A binder for this site on glutaredoxin-1 has to deal with a chemically mixed surface. Arginine, lysine and glutamate sit on a helix beside aromatic and aliphatic side chains, and the neighbouring loops expose polar backbone. Covering the greasy parts risks burying charges and hydrogen-bonding groups that then need new partners.

The target sequence is: MTITIYGRDNCSYCKRAVELAKQLKGHGYGDYEYIDITSAGINKETLSNLVGKPVDTIPQIFIHGEHIGGYTEFAALVSTL

The binder is a nanobody, which starts as: QVQLQESGGGSVQAGGSLRLSCVASGSTSPFELMDWYRQAPGKQRELVAGIDVDGITLYGDFVKGRFTISRDNAKNTVYLQMDSLKPEDTAVYYCAADQSANPSDDYDYWGHGTQVTVSS

This is the structural model for those sequences.
Amino acid sequence: MTITIYGRDNCSYCKRAVELAKQLKGHGYGDYEYIDITSAGINKETLSNLVGKPVDTIPQIFIHGEHIGGYTEFAALVSTL
Amino acid sequence: QVQLQESGGGSVQAGGSLRLSCVASGSTSPFELMDWYRQAPGKQRELVAGIDVDGITLYGDFVKGRFTISRDNAKNTVYLQMDSLKPEDTAVYYCAADQSANPSDDYDYWGHGTQVTVSS
């Protein structure tokens, strides 16, 4: 898996991030993995530790294990392809 | 109070076109997101197209260039031009709007939906 999205269902930008990840599959990326933070028991502190810095929002996106950022940063990346 | 009102649905033959409109009333400022979803019987609701306040668009993977979203901020209206319609496009189409800049929240408003039926 080359794209990982941390999000939850009741989140407009998380839903949009999933659609962006689907589009990347057609551009040389693999399948995406979606981690529902509620189901996974991931709180704000755990997510910040995974990112390596404080974060207050979802979604949070990783590509090849590297933190890209949230929705805005992910959308900017997709727009360059 | 904000209300979303979809229109433009109906029945059409495969290969035909429809233009959906969603008018937001009761708001004095543009919405951050104005997006279209659809739901066919027995299926989950899925994103069709979205457009943000800056005009940046997003399309569901299945659209494949057949649909075009646009918005008129002065009228608080979003449009979905649907061309080359297929029977699998048959669904209820919903408008969704998000006024908040908070990226962790869900859409603030949903419309009641408009039926699109595509016959072979």

Residues are numbered sequentially along each chain, not by an antibody scheme. All structures here, and all verdicts on whether binding rises or falls, are computed rather than measured. Each step alters the working design, the best one so far, and is compared with it.

Is D35F/D106N expected to increase the nanobody's affinity for the target? No, a large decrease is expected, and the model cannot place the binder reliably. The binder's Asp35 in CDR1 forms a salt bridge with target Arg16, and its Asp106 in CDR3 forms one with Lys15. Neutral replacements can keep neither bridge, though this pairing cannot show which matters more.

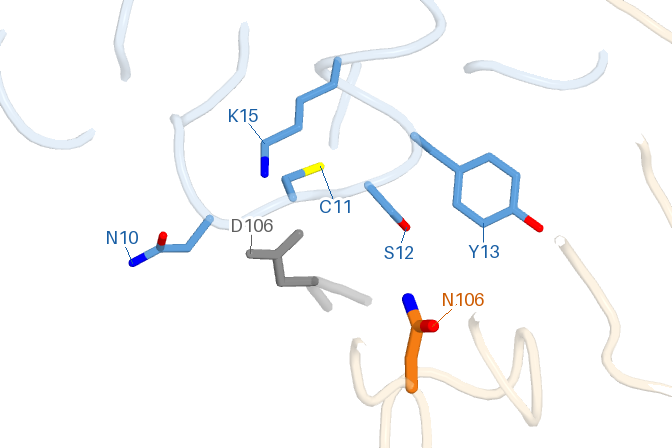
D106N overlaid on the earlier pose near target Asn10 and Lys15, with the old side chain gray, the new one orange and target residues blue. In every panel, a dashed line is a polar contact in that particular model; the discussion ignores those that don't recur across predictions.

In the model, does L33E/D52Y tighten or loosen the complex? It loosens it greatly, leaving no dependable pose. The binder's Leu33 in CDR1 rests against target Tyr13 and Arg16, while its Asp52 in CDR2 only grazes Arg16. Losing the leucine's nonpolar surface or crowding in a ring could each be responsible.

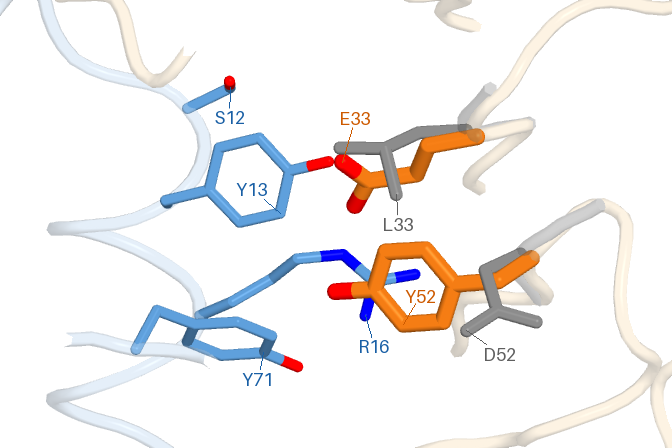
L33E/D52Y overlaid on the earlier pose near target Tyr13 and Arg16.

In which direction does L33W/P103L push predicted binding? Sharply downward, with no settled arrangement. Both binder residues originally touch target Tyr13, and Pro103 in CDR3 also meets Thr57. The replacements are hydrophobic too, so the trouble may be their bulk or the loss of proline's backbone restraint.

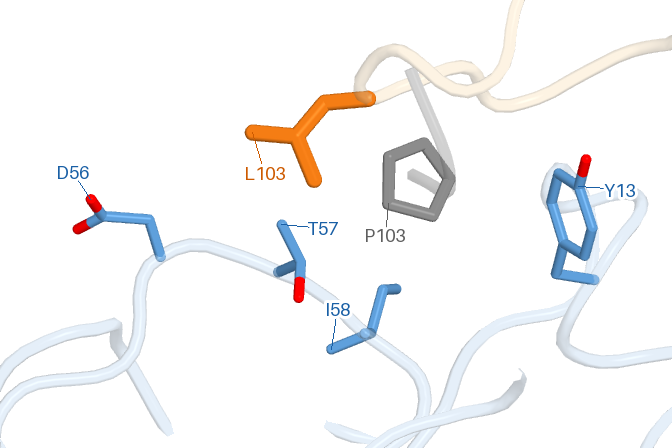
P103L overlaid on the earlier pose near target Tyr13 and Thr57.

Should we expect higher affinity from L58E/P103T? No, much lower, and the binder's placement becomes uncertain. Its Leu58 in CDR2 lies against target Arg16 and Leu20. Glutamate might pair with the arginine but is a poor neighbour for leucine, and the simultaneous loss of proline clouds the cause.

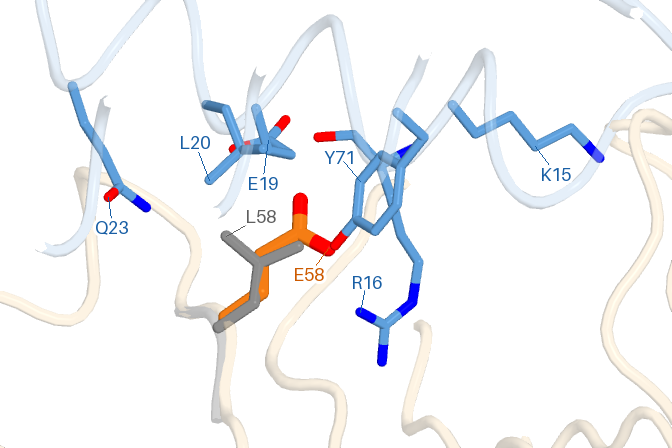
L58E overlaid on the earlier pose near target Arg16, Glu19 and Leu20.

Does D35Y tighten or loosen the modelled complex? It loosens it severely, and no credible pose remains. This change isolates the binder's Asp35, suggesting that target Arg16 needs a compact, negatively charged partner here, which neither aromatic replacement provides.

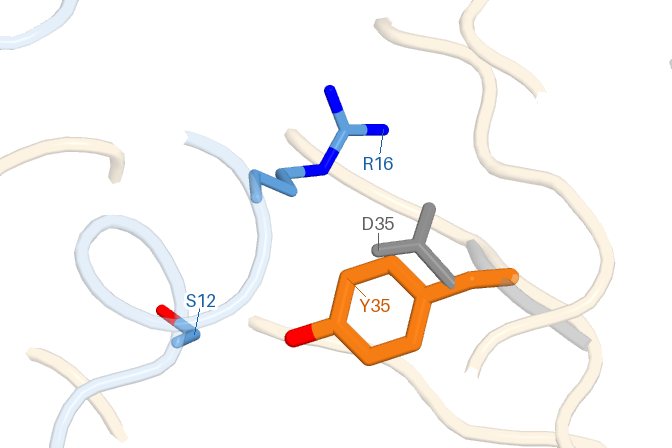
D35Y overlaid on the earlier pose near target Ser12 and Arg16.

Which way does L58V move predicted binding? Downward, without a reliable pose. Valine keeps the binder's position 58 hydrophobic, but it is shorter and branches closer to the backbone. It may not span target Arg16 and Leu20 as leucine does.

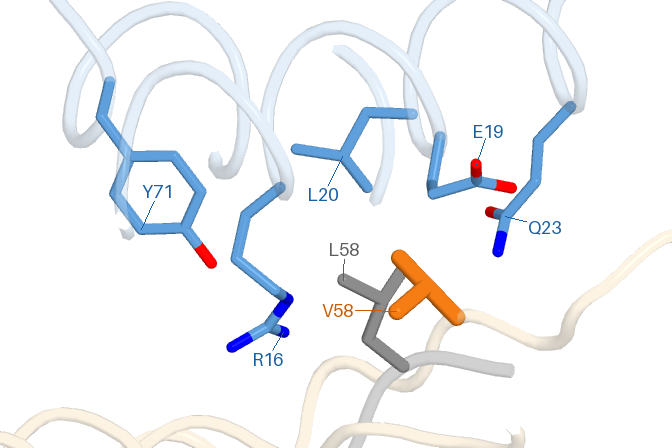
L58V near target Arg16 and Leu20.

Is Y59T/D105S expected to raise affinity? Yes, an increase is expected, and both changes enter the working design. The binder's position 59 in CDR2 keeps its backbone hydrogen bond to target Gln23, and position 105 in CDR3 keeps its backbone bonds to Ser12. Such bonds can survive a change of side chain.

The new contacts appear in the binder's framework, where Leu47 reaches target Arg16 and Asp61 rests against Gln23. The nanobody may sit a little more snugly, but neither change can take the credit alone.

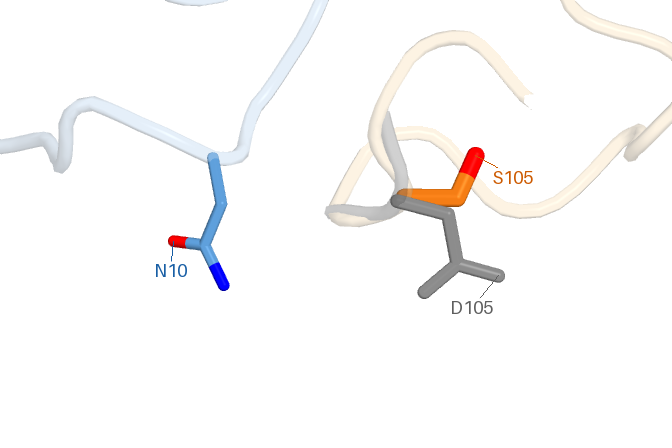
D105S near target Asn10.

In the model, does L33Y/S105N tighten or loosen the complex? It loosens it greatly, and the pose is no longer trustworthy. Tyrosine enlarges the binder side chain facing target Tyr13 and Arg16, while asparagine alters the residue bonded to Ser12. Every replacement of Leu33 so far has fared badly, but always alongside another change.

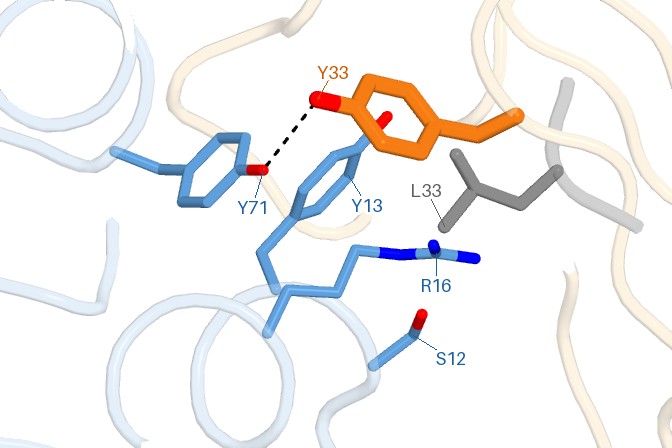
L33Y near target Tyr13 and Arg16.

In which direction does G50D/P103Y push computed binding? Far downward, with no convincing placement. The binder's Gly50 in CDR2 just brushes target Arg16, so an aspartate could offer a salt bridge but may lack room. Exchanging the binder's Pro103 for a large aromatic beside target Tyr13 and Thr57 could also contribute.

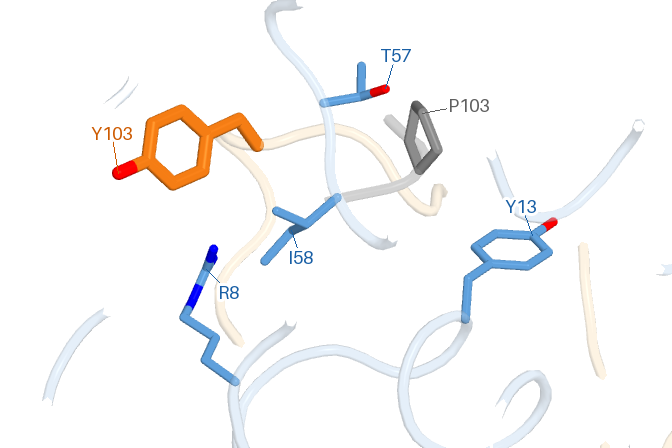
P103Y overlaid on the earlier pose near target Tyr13 and Thr57.

Is D35Y/T59S expected to improve affinity? No, a steep drop is expected, and the model finds no firm pose. Serine could in principle keep the binder's backbone bond to target Gln23. Tyrosine again removes the charge paired with target Arg16, a change that was enough by itself to upset the starting design.

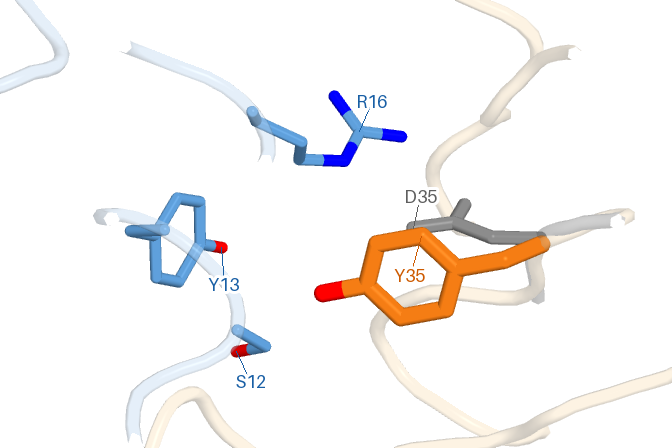
D35Y overlaid on the earlier pose near target Ser12, Tyr13 and Arg16.

Does D106K tighten or loosen the computed complex? It loosens it drastically, leaving the binder without a clear position. The binder's Asp106 sits against target Asn10 and Cys11 and pairs with Lys15. Lysine would turn that attraction into repulsion, which suggests, in line with the earlier asparagine variant, that the negative charge matters.

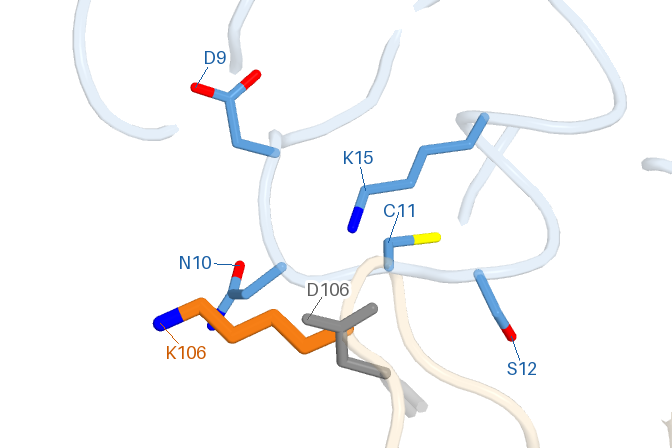
D106K overlaid on the earlier pose near target Asn10, Cys11 and Lys15.

Which way does E32I/D98V move predicted binding? Upward, and both changes are carried forward. The binder's Glu32 in CDR1 has no steady target contact, and isoleucine only skims Tyr13. In CDR3, valine gives up the hydrogen bond from Asp98 to target Ser12 for a faint touch.

These contacts do not explain the gain. One possibility is that shedding acids without salt bridges to the target lowers the cost of stripping away water.

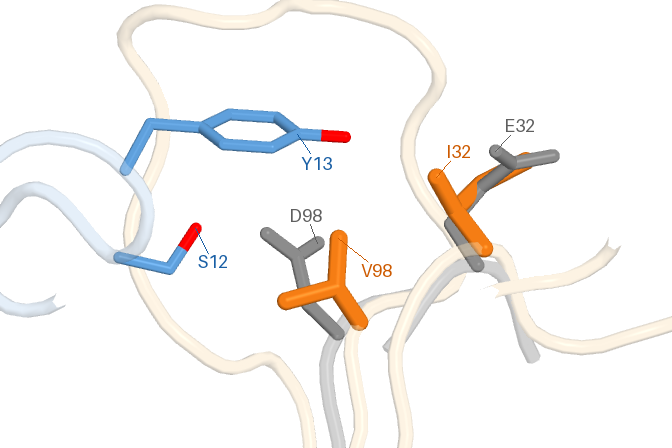
E32I/D98V near target Ser12 and Tyr13.

Should L58Y be expected to increase affinity? No, a large decrease is expected, with no reliable pose. Tyrosine brings a rigid ring and a polar hydroxyl to where the binder's leucine meets target Arg16 and Leu20. Together with the valine result, this suggests a spot that is particular about shape.

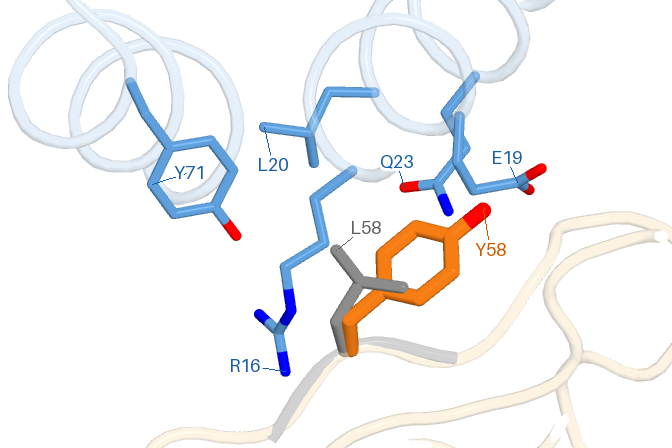
L58Y overlaid on the earlier pose near target Arg16, Glu19 and Leu20.

In the model, does G50I tighten or loosen the complex? It loosens it greatly, and the binder's placement is unresolved. Glycine makes only glancing contact with target Arg16, but that need not mean there is a cavity to fill. Having no side chain may be what leaves room for the arginine.

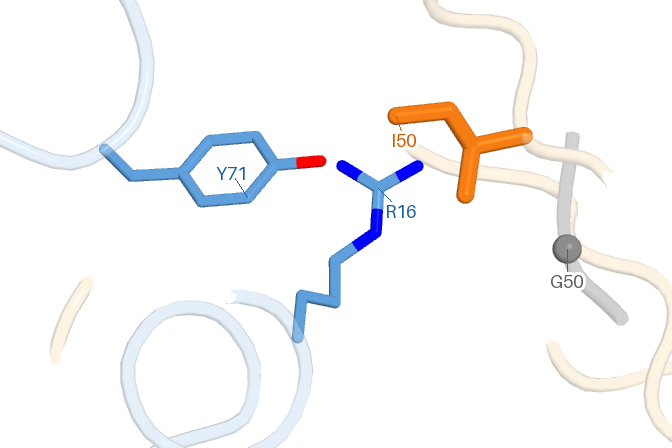
G50I near target Arg16 and Tyr71.

In which direction does P103F/S105M push predicted binding? Downward, although a pose survives. The binder's Phe103 leaves target Tyr13, packs against Lys44, Asp56, Thr57 and Ile58, and makes a backbone hydrogen bond with Ile58. Its Met105 keeps the bonds to target Ser12 and picks up Tyr13.

The rest of CDR3 shifts its contacts. Asp106 gains a salt bridge to target Arg8 but leaves Cys11, and Tyr107 bonds to the backbone of target Asn10. The binder's Ser104 trades its backbone bond to Arg8 for a side-chain one and loses its bond to Ile58. The extra contacts apparently do not repay this rearrangement.

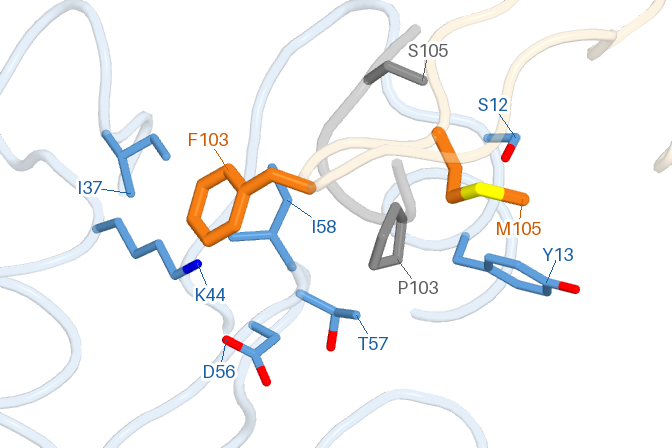
P103F/S105M near target Tyr13, Lys44, Thr57 and Ile58, with the old binder overlaid on the new pose.

Is S104N expected to increase affinity? Yes, an increase is expected, and it joins the working design. Like serine, the binder's Asn104 bonds through its backbone to target Arg8 and through its side chain to the backbone of Ile58. It also bonds to the target's Asp56 backbone and packs against Thr57 and Ile58. The longer amide, both donor and acceptor, seems well matched to this exposed loop backbone.

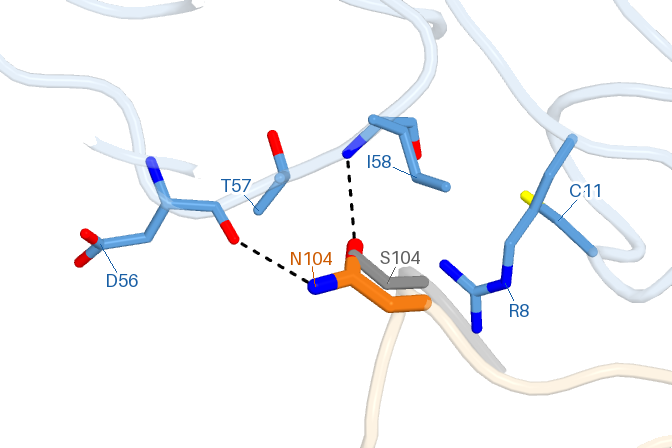
S104N near target Arg8, Asp56, Thr57 and Ile58.

Does L58F tighten or loosen the modelled complex? It loosens it, though the binder stays in place. Phenylalanine keeps the contacts with target Arg16 and Leu20 and adds Glu19, but the binder's Asp61 loses its backbone hydrogen bond to that glutamate. The ring may nudge its neighbours out of position, again pointing to leucine's shape as the better fit.

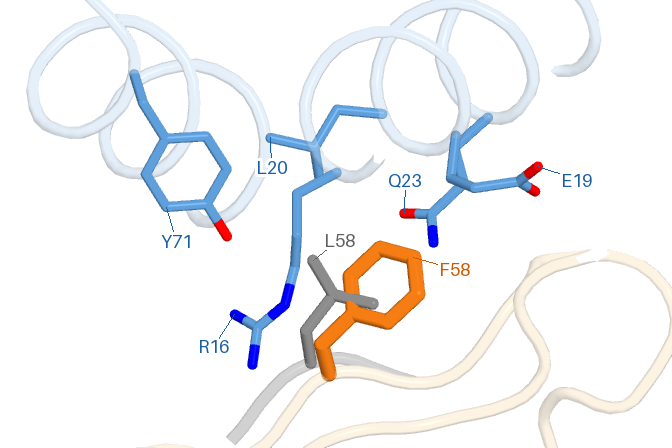
L58F near target Arg16, Glu19 and Leu20.

Which way does G50F move computed binding? Steeply downward, with no dependable pose. A large ring replaces the binder's glycine next to target Arg16. As with isoleucine, and possibly aspartate, crowding is the likeliest explanation.

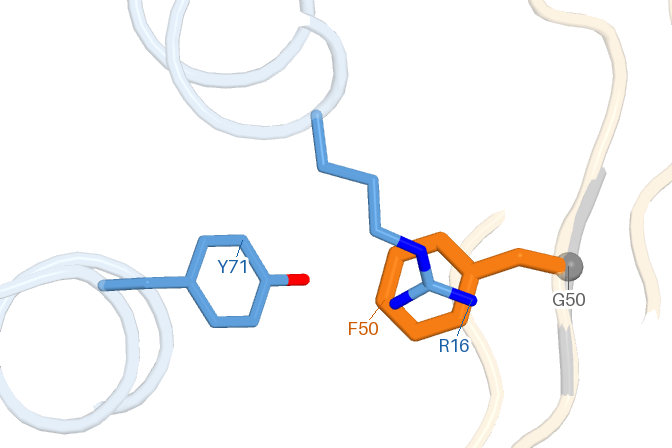
G50F overlaid on the earlier pose near target Arg16 and Tyr71.

The best design overall carries E32I/Y59T/D98V/S104N/D105S. It is predicted to bind far better than the starting nanobody, with moderate confidence in the modelled interface.

Its sequence is: QVQLQESGGGSVQAGGSLRLSCVASGSTSPFILMDWYRQAPGKQRELVAGIDVDGITLTGDFVKGRFTISRDNAKNTVYLQMDSLKPEDTAVYYCAAVQSANPNSDYDYWGHGTQVTVSS

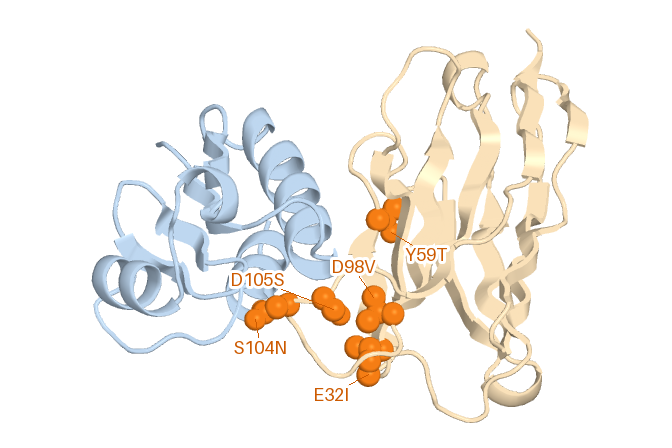
The final complex, with the target pale blue, the binder pale orange and side chains that differ from the start shown as orange spheres.

The predictions favor a binder that pairs the target's helical positive charges with small acids: Asp35 for Arg16 and Asp106 for Lys15. Around Arg16, they favor the binder's Leu58 reaching across to Leu20, with Gly50 left bare. The binder's Leu33 against Tyr13 and Pro103 against Thr57 also look worth keeping, though they were only ever changed in pairs.

Along the target's Asp56 to Ile58 loop, the favored partner is an amide, the binder's Asn104. Backbone hydrogen bonds from binder positions 59, 61, 104 and 105 hold target Gln23, Glu19, Arg8 and Ser12, respectively, while the framework's Leu47 and CDR3's Tyr107 add packing along the helix. Threonine at 59 with serine at 105 does well, as do nonpolar residues together at 32 and 98. The predictions argue against removing or reversing the paired charges, filling the space at Gly50, and resizing Leu58, even when a larger side chain touches more of the target.